The target is bacterial ribose 5-phosphate isomerase B.

Target sequence: MIISIGSDHAGFKHKEEIKEILNKMGHKVLDMGTDNNDSCDYSVFAIKVAENVAMRLSDRGVLVCNTGIGMSIAANKVKGCYAALVRNNKDAFVSRHHNNSNIICFGAERNNPDEIKQMLEIWLNEEFDKGRHERRINLIKSYENNHFIGGSDE

Starting minibinder sequence: DDSDDEFVENYQKGLKEADKLSKEEFREKFKEYLEIAKEIYEKYKKNGKKSLSKKDKNKILYLTGLHVNFMFEIIDGLDEFYEIIEGLRDVLR

Modelled complex:
């Protein structure tokens, strides 16, 4: 797959290790930044990654900040992105099977790279179950398409 | 896949070139970028995806990568550029 990855300064070291993990799995990685440990705004990188996923320039996105919470909030503002904040293997599994997540968010303070590798192995190989879960996701898609009040051009 | 490798290469080339541009330099050049994108999109709309050469596709991928560092800028025609990329997505990958 082609996977976009982003982090703020708190997630920078994790992002660099995750890039190596993904490359060893045979994925192509688009690194959207940040490039160093200097303080930066997580929302910039969350939106860059989410836009790539929404436009289908990448198949999936990976985002890391200190807790992962801000990355999830920002990425979910982009229409067509379903970002899941995960802390463990069960979250990674359920976010695929039930929620059809196309972006995964980690907290650098919450998980080390070995834990993240295991979660990525699950998240990148598990399929969406559909059925009642598809109906529920389609309600979100319908709202985004028909009731988006915050955008002047949508 | 070879198409994915070429996609990544052209997109990243645009990203790297953008690192060399100031906001002002990008603004000055963006009208030209937008006209190139419009020309390619008009070919696609009129004649379908077979009308787009490999050079056309690589150029759009390059421009897509180039714009990313400036997505938060207030630039005339940037919304139109996003519409063009969206309209071309099925031929870029």
């Amino acid at each position: 797959m082609i996977i976009s990855i982003g982090s703020d300064h708190a997630g920078f070291k994790h992002k660099e290790e995750i890039k190596e993990i993904l490359n060893k799995m045979g994925h192509k990685v688009l690194d959207m930044g940040t490039d160093n440990n200097d303080s930066c705004d997580y929302s910039v990188f969350a939106i860059k990654v989410a836009e790539n996923v929404a436009m289908r320039l990448s198949d999936r996105g990976v985002l890391v900040c200190n807790t992962g919470i801000g990355m999830s909030i920002a990425a979910n503002k982009v229409k067509g992105c379903y970002a899941a904040l995960v802390r463990n293997n069960k979250d990674a599994f359920v976010s695929r099977h039930h929620n059809n997540s196309n972006i995964i968010c980690f907290g650098a303070e919450r998980n080390n790279p070995d834990e993240i590798k295991q979660m990525l192995e699950i998240w990148l190989n598990e399929e969406f179950d559909k059925g009642r879960h598809e109906r529920r996701i389609n309600l979100i898609k319908s709202y985004e398409n028909n009731h988006f009040i915050g955008g002047s051009d949508e | 896949d070879d198409s994915d490798d070429e996609f990544v290469e052209n997109y990243q080339k645009g990203l790297k070139e953008a690192d060399k541009l100031s906001k002002e330099e990008f603004r000055e050049k963006f009208k030209e970028y937008l006209e190139i994108a419009k020309e390619i999109y008009e070919k696609y709309k009129k004649n379908g995806k077979k009308s787009l050469s490999k050079k056309d596709k690589n150029k759009i991928l390059y421009l897509t990568g180039l714009h990313v560092n400036f997505m938060f800028e207030i630039i005339d025609g940037l919304d139109e550029f996003y519409e063009i990329i969206e309209g071309l997505r099925d031929v870029l990958r």

All structures and binding outcomes described here are computed predictions, not measurements.

The first design applies Y11V+I85L to the starting binder, which serves as the initial reference. Binder Y11 lies against target L30 and M32 and hydrogen-bonds to N52, while binder I85 grazes target M55. Predicted affinity is essentially unchanged, and the reference stays. V11 keeps only target L30, but L85 settles onto M55, so gains and losses may cancel.

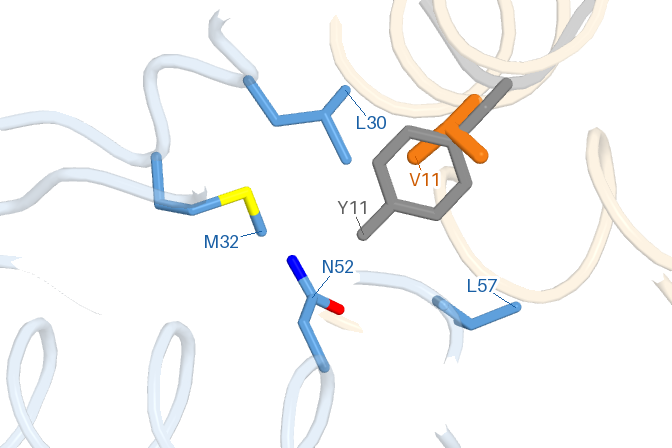
Y11V beside target L30, M32, N52 and L57, with the old side chain in gray, the new one in orange and target residues in blue. Dashes in these pictures mark polar contacts in a single prediction; the text follows the consensus of the predictions, so the two can differ.

D4E+E86Y changes D4 in the binder's first helix, which touches target I2, and E86 in its fourth, which has no steady partner. The modelled interaction gets stronger, and this design becomes the reference. The longer E4 reaches target K28 as well as I2, while Y86 only brushes A54, K79, G150 and D153. Added reach or a lost negative charge could explain the gain.

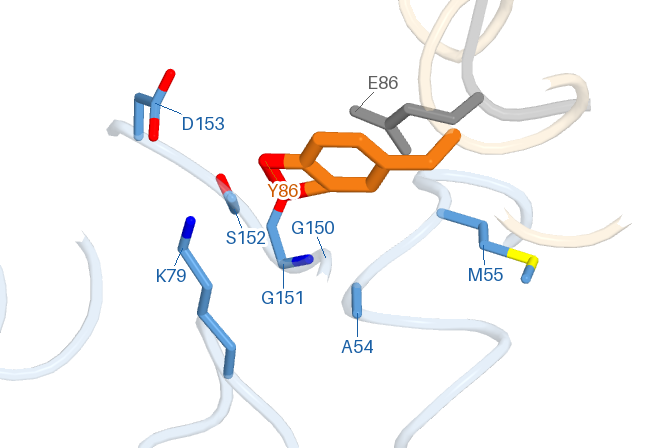
E86Y with target A54, M55, K79 and D153.

In Y82W+R89Q, binder Y82 starts against target E51 and M55. Binder R89 rests on target M55 and the like-charged R56, and forms a salt bridge with D153. Predicted affinity falls, so both edits are dropped. W82 retains only target M55, and Q89 hydrogen-bonds to the backbone of A54 and M55. These bonds may not repay the lost packing.

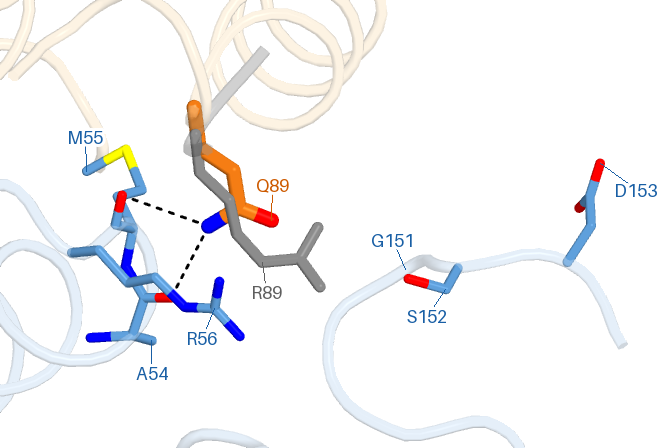
R89Q with target A54, M55, R56 and D153.

L15Q+R89I replaces the same arginine, along with binder L15, which sits on target M32. The pair is predicted to strengthen binding and is carried into the new reference. Q15 hydrogen-bonds to the backbone of target D31, and I89 nestles against R56 and L57. Isoleucine plausibly removes repulsion from R56 while supplying a nonpolar surface that glutamine lacks, although the two edits cannot be separated.

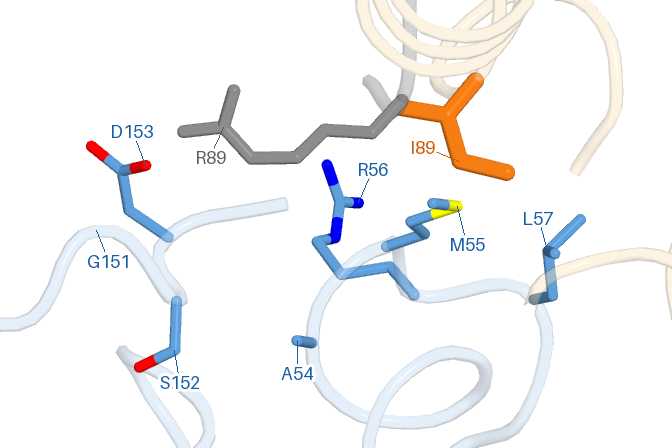
R89I with target M55, R56, L57 and D153.

E4T+I85L+R93F alters binder E4, on target I2 and near the like-charged D59, and binder I85, now on target M55. The binder's terminal R93 pairs with target D59 and hydrogen-bonds to the R56 backbone. Predicted affinity falls sharply, and the reference holds. T4 still meets target I2, but L85 and F93 have no steady partners. Losing the arginine's polar anchor is a likely contributor.

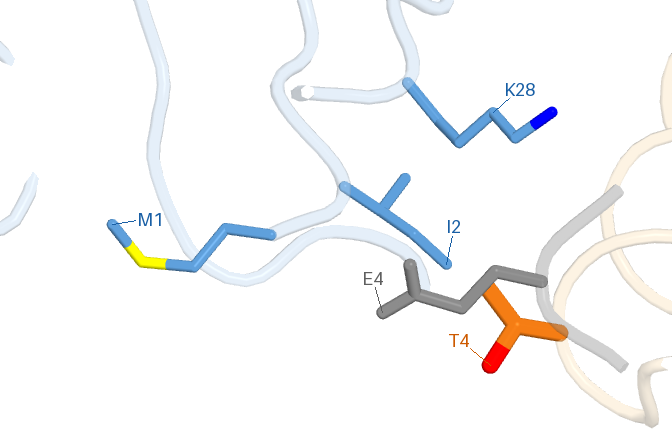
E4T with target M1, I2 and K28.

Next comes F7W+N69W+D79H. Binder F7 lies on target I2 and L57, binder N69 hydrogen-bonds to target K48, and binder D79 makes no steady contact. The modelled interaction gets much weaker, and the edits are discarded. W7 adds target L30, W69 trades the K48 bond for contact with M32, and H79 remains unengaged. The lost bond or the bulk of the tryptophans may be responsible.

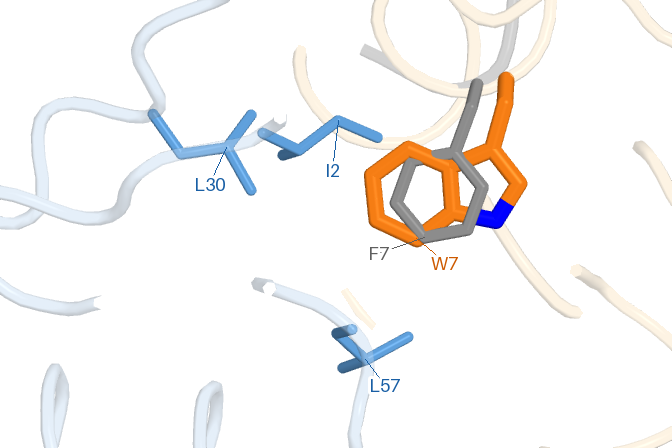
F7W with target I2, L30 and L57.

D5Y+D90Q+R93N replaces binder residues that form salt bridges with target K28, R56 and D59, respectively. This is predicted to weaken binding greatly, leaving the reference in place. Y5 and N93 merely skim target K28 and R56, and Q90 hydrogen-bonds to the M55 backbone. Neutral side chains apparently cannot stand in for this set of charge pairs.

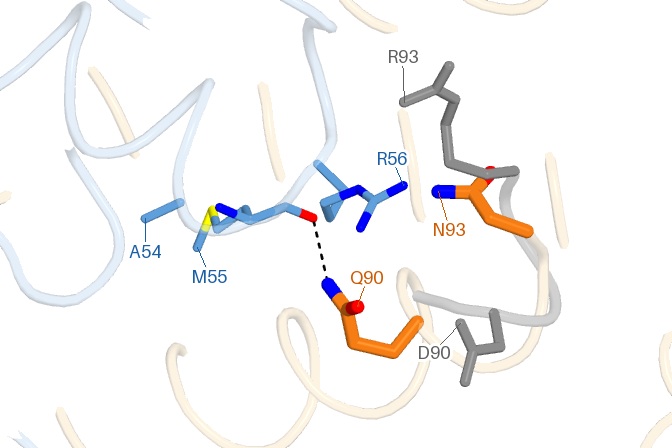
R93N and D90Q with target A54, M55 and R56, the old binder laid onto the new pose.

With E4M+D90F, the residues replaced are binder E4, on target I2, and binder D90, paired with target R56. Predicted affinity falls, and neither edit is kept. M4 touches target I2 and K28, and F90 leans on R56, but binder R93 loses its backbone bond and binder I89 leaves R56. Nonpolar contact seems a poor exchange for the salt bridge.

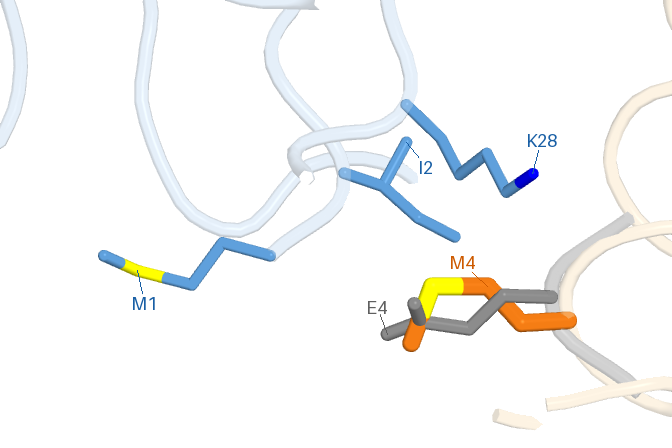
E4M with target M1, I2 and K28.

Q15Y+N69D+M71F changes binder Q15, bonded to the target D31 backbone, and binder loop residues N69, bonded to target K48, and M71, lying on K48 and E51. The modelled interaction stays about as strong, so the reference is retained. Y15 rests on and hydrogen-bonds to target K48 and M32, the latter through its backbone. D69 forms a salt bridge with K48, and F71 covers I47 and K48. These new contacts may simply substitute for the old ones.

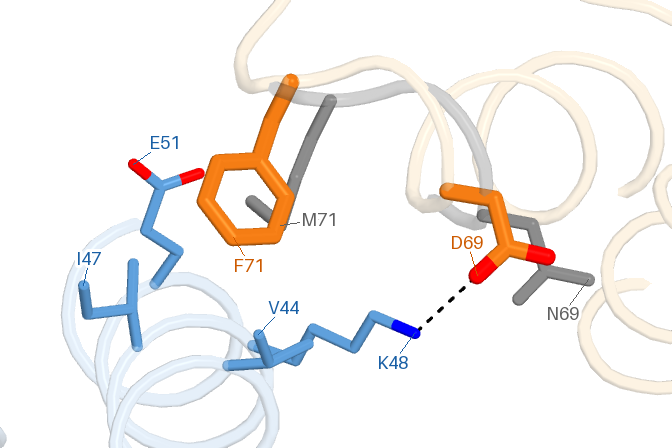
M71F and N69D with target V44, I47, K48 and E51.

F72I+R93K edits binder F72, which covers target V44 and I47, and binder R93, which engages target D59 and the R56 backbone. The design is predicted to bind more weakly and is set aside. K93 preserves the arginine's interactions, whereas I72 reaches only target V44, and binder N69 loses its bond to K48. The smaller loop residue is therefore the likelier cause.

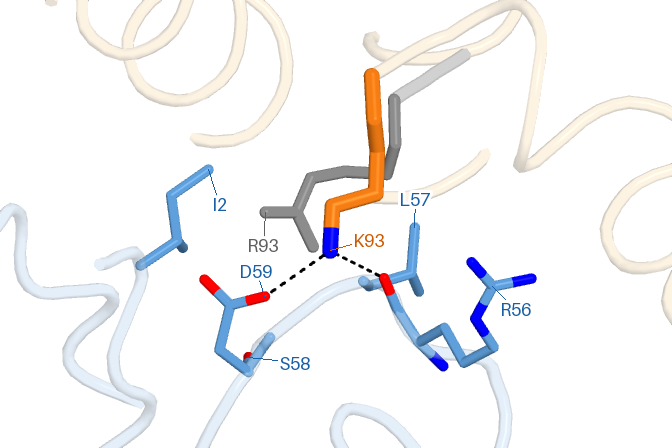
R93K with target I2, R56, L57, S58 and D59.

F72I+R93L starts from the same phenylalanine and arginine contacts. Predicted affinity falls steeply, and the reference is unchanged. I72 again meets only target V44, while L93 hardly reaches R56 and cannot pair with D59. This design differs from the preceding one only at binder position 93, so lysine is favored over leucine there, probably for its charge and hydrogen bonding.

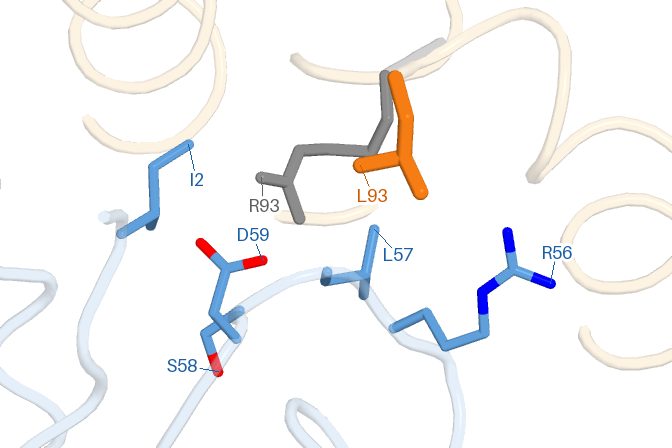
R93L with target I2, R56, L57, S58 and D59.

Q15E+D90N adds a charge at binder Q15, bonded to the target D31 backbone, and removes one at binder D90, paired with target R56. A much weaker modelled interaction results, and the pair is dropped. E15 only grazes target D31 and M32, and N90 touches R56 without a salt bridge. Glutamate cannot donate the amide's hydrogen bond and may be repelled by D31, so both edits could contribute.

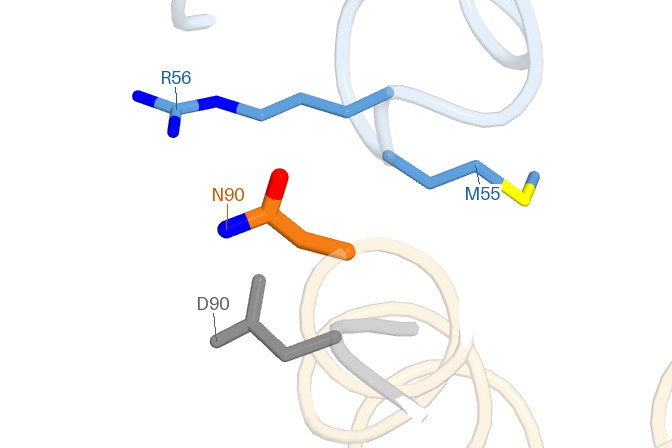
D90N with target M55 and R56.

D5E+I74V+Y82K involves binder D5, paired with target K28, binder I74, without a steady partner, and binder Y82, on target M55. Predicted affinity rises, and the reference takes on all three edits. E5 maintains the K28 pairing, and V74 stays unengaged. K82 keeps target M55 and adds a salt bridge to E51. This is the most visible explanation, since lysine offers both a nonpolar stem and a charged tip, but it is not tested alone.

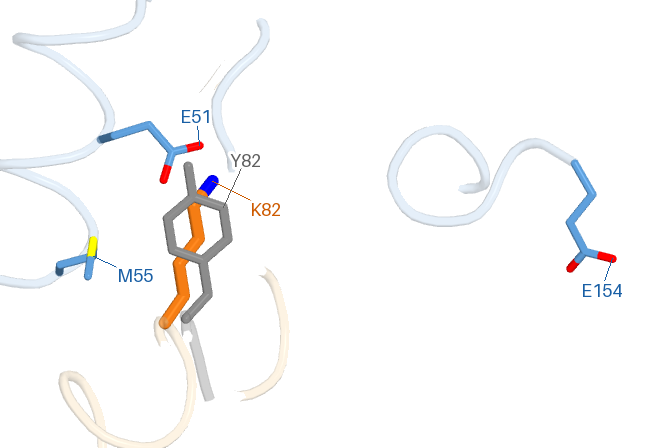
Y82K with target E51, M55 and E154.

D1P+R93L changes both ends of the binder. D1 lightly touches target K28, while R93 rests on target I2 and engages D59 and the R56 backbone. These edits are predicted to weaken binding and are not adopted. Neither new residue has a steady partner, and binder I85 leaves target L57. The result again suggests a need for positive charge at binder position 93.

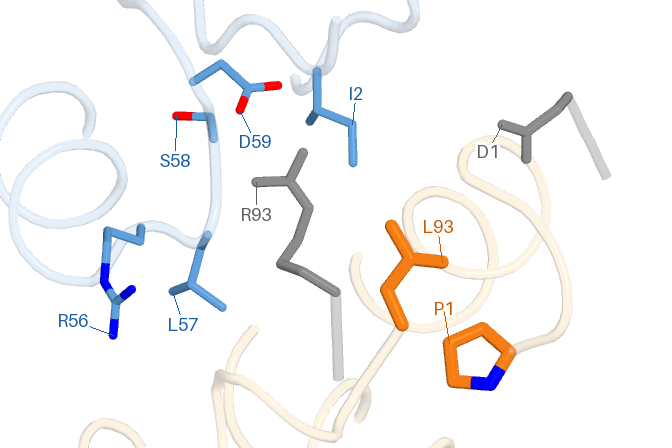
R93L, from D1P+R93L, with target I2, R56, L57 and D59.

In D19A+V68S, binder D19 has no steady target contact, and binder V68, in the third helix, lies against target M32 and K48. Predicted affinity hardly moves, and the reference stands. A19 is also unengaged, S68 only brushes the valine's partners, and binder N69 loses its bond to target K48. The contacts do not explain why these losses cost so little.

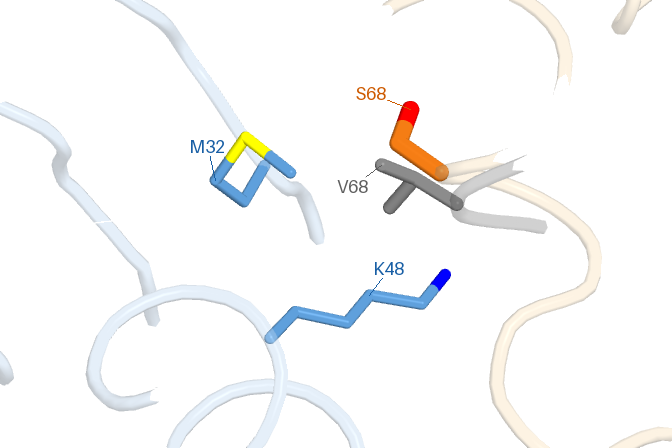
V68S with target M32 and K48.

Y11N+I85L returns to binder Y11, on target L30 and M32 and bonded to N52, and binder I85, now on target M55 and L57. The modelled interaction weakens greatly, so the edits are discarded. N11 keeps only target L30, L85 scarcely meets M55, and binder Q15 loses its backbone bond. Y11V+I85L was tolerated, suggesting that position 11 needs nonpolar character, although that design had a different reference and a better-packed L85.

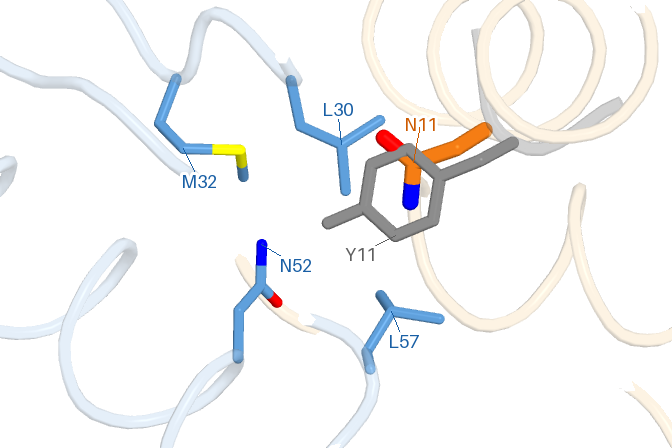
Y11N with target L30, M32, N52 and L57.

V8A+Y86F trims binder V8, on target I2 and L30, and binder Y86, now on target M55. Predicted affinity holds steady, and the reference is kept. A8 makes only faint contact with target L30, while F86 still lies on M55. The tyrosine hydroxyl and the valine's extra bulk both appear dispensable.

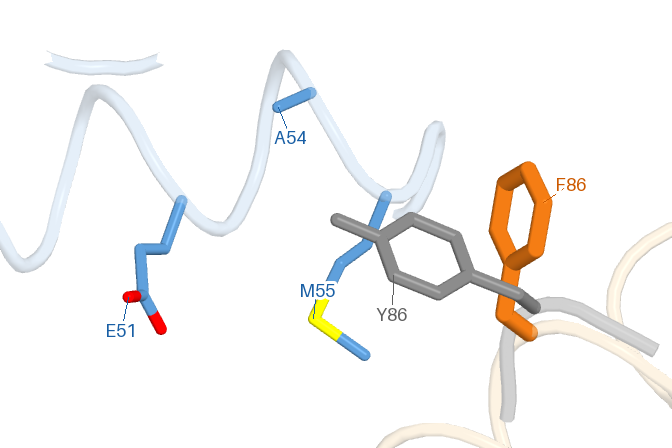
Y86F with target E51, A54 and M55.

E5D+Q12H shortens binder E5, paired with target K28, and replaces binder Q12, which skims target V29 and L30. The combination is predicted to weaken binding markedly and is not kept. D5 retains the salt bridge and H12 hydrogen-bonds to the target D31 backbone, but binder E4 leaves target I2 and binder T64 leaves L57. A shift in how the binder sits is possible, though the contacts do not explain so large a loss.

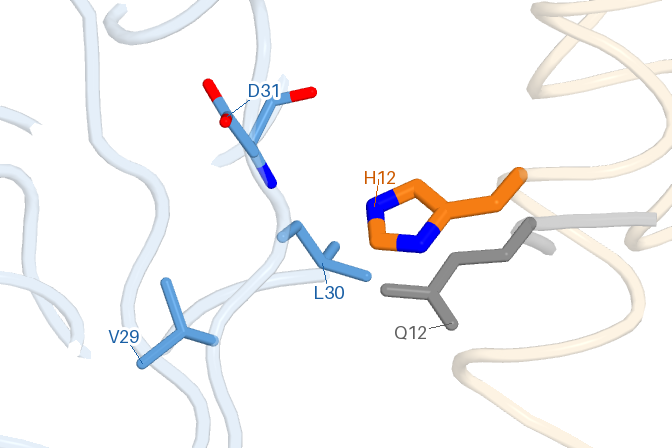
Q12H with target V29, L30 and D31.

The best design overall is the reference established by D5E+I74V+Y82K, which also carries D4E+E86Y and L15Q+R89I. Its predicted affinity is far higher than that of the starting binder, and its interface is modelled with confidence.

Final sequence: DDSEEEFVENYQKGQKEADKLSKEEFREKFKEYLEIAKEIYEKYKKNGKKSLSKKDKNKILYLTGLHVNFMFEVIDGLDEFKEIIYGLIDVLR

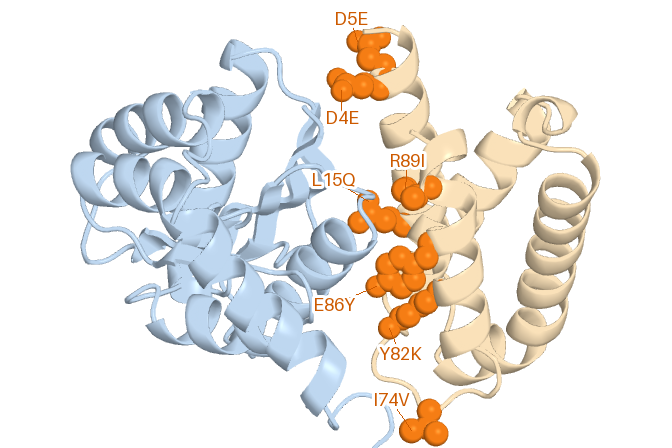
The final complex, with the target in pale blue, the binder in pale orange and side chains that differ from the start as orange spheres.

On this target, the predictions favor nonpolar coverage of I2, L30, M32, M55 and L57, bordered by complementary charges. The best-supported charges are a positive residue at binder position 93, for target D59 and the R56 backbone, and an aspartate at binder position 90, for target R56. Every design that removes either charge has lower predicted affinity. The best design also pairs binder K82 with target E51 and binder E5 with target K28.

For packing, the predictions favor phenylalanine at binder position 7, tyrosine or possibly a smaller nonpolar residue at 11, isoleucine at 85 and 89, and an aromatic ring at 86. Binder F72 suits target V44 and I47, and a hydrogen-bond donor at binder position 15 suits the nearby target backbone. Binder positions 8 and 68 appear tolerant of smaller residues. Because edits come in groups, most of these preferences are inferences. On that basis, the predictions argue against neutralizing binder positions 90 or 93, placing an acid at 15 or asparagine at 11, shrinking 72, and putting tryptophans at 7 and 69 together.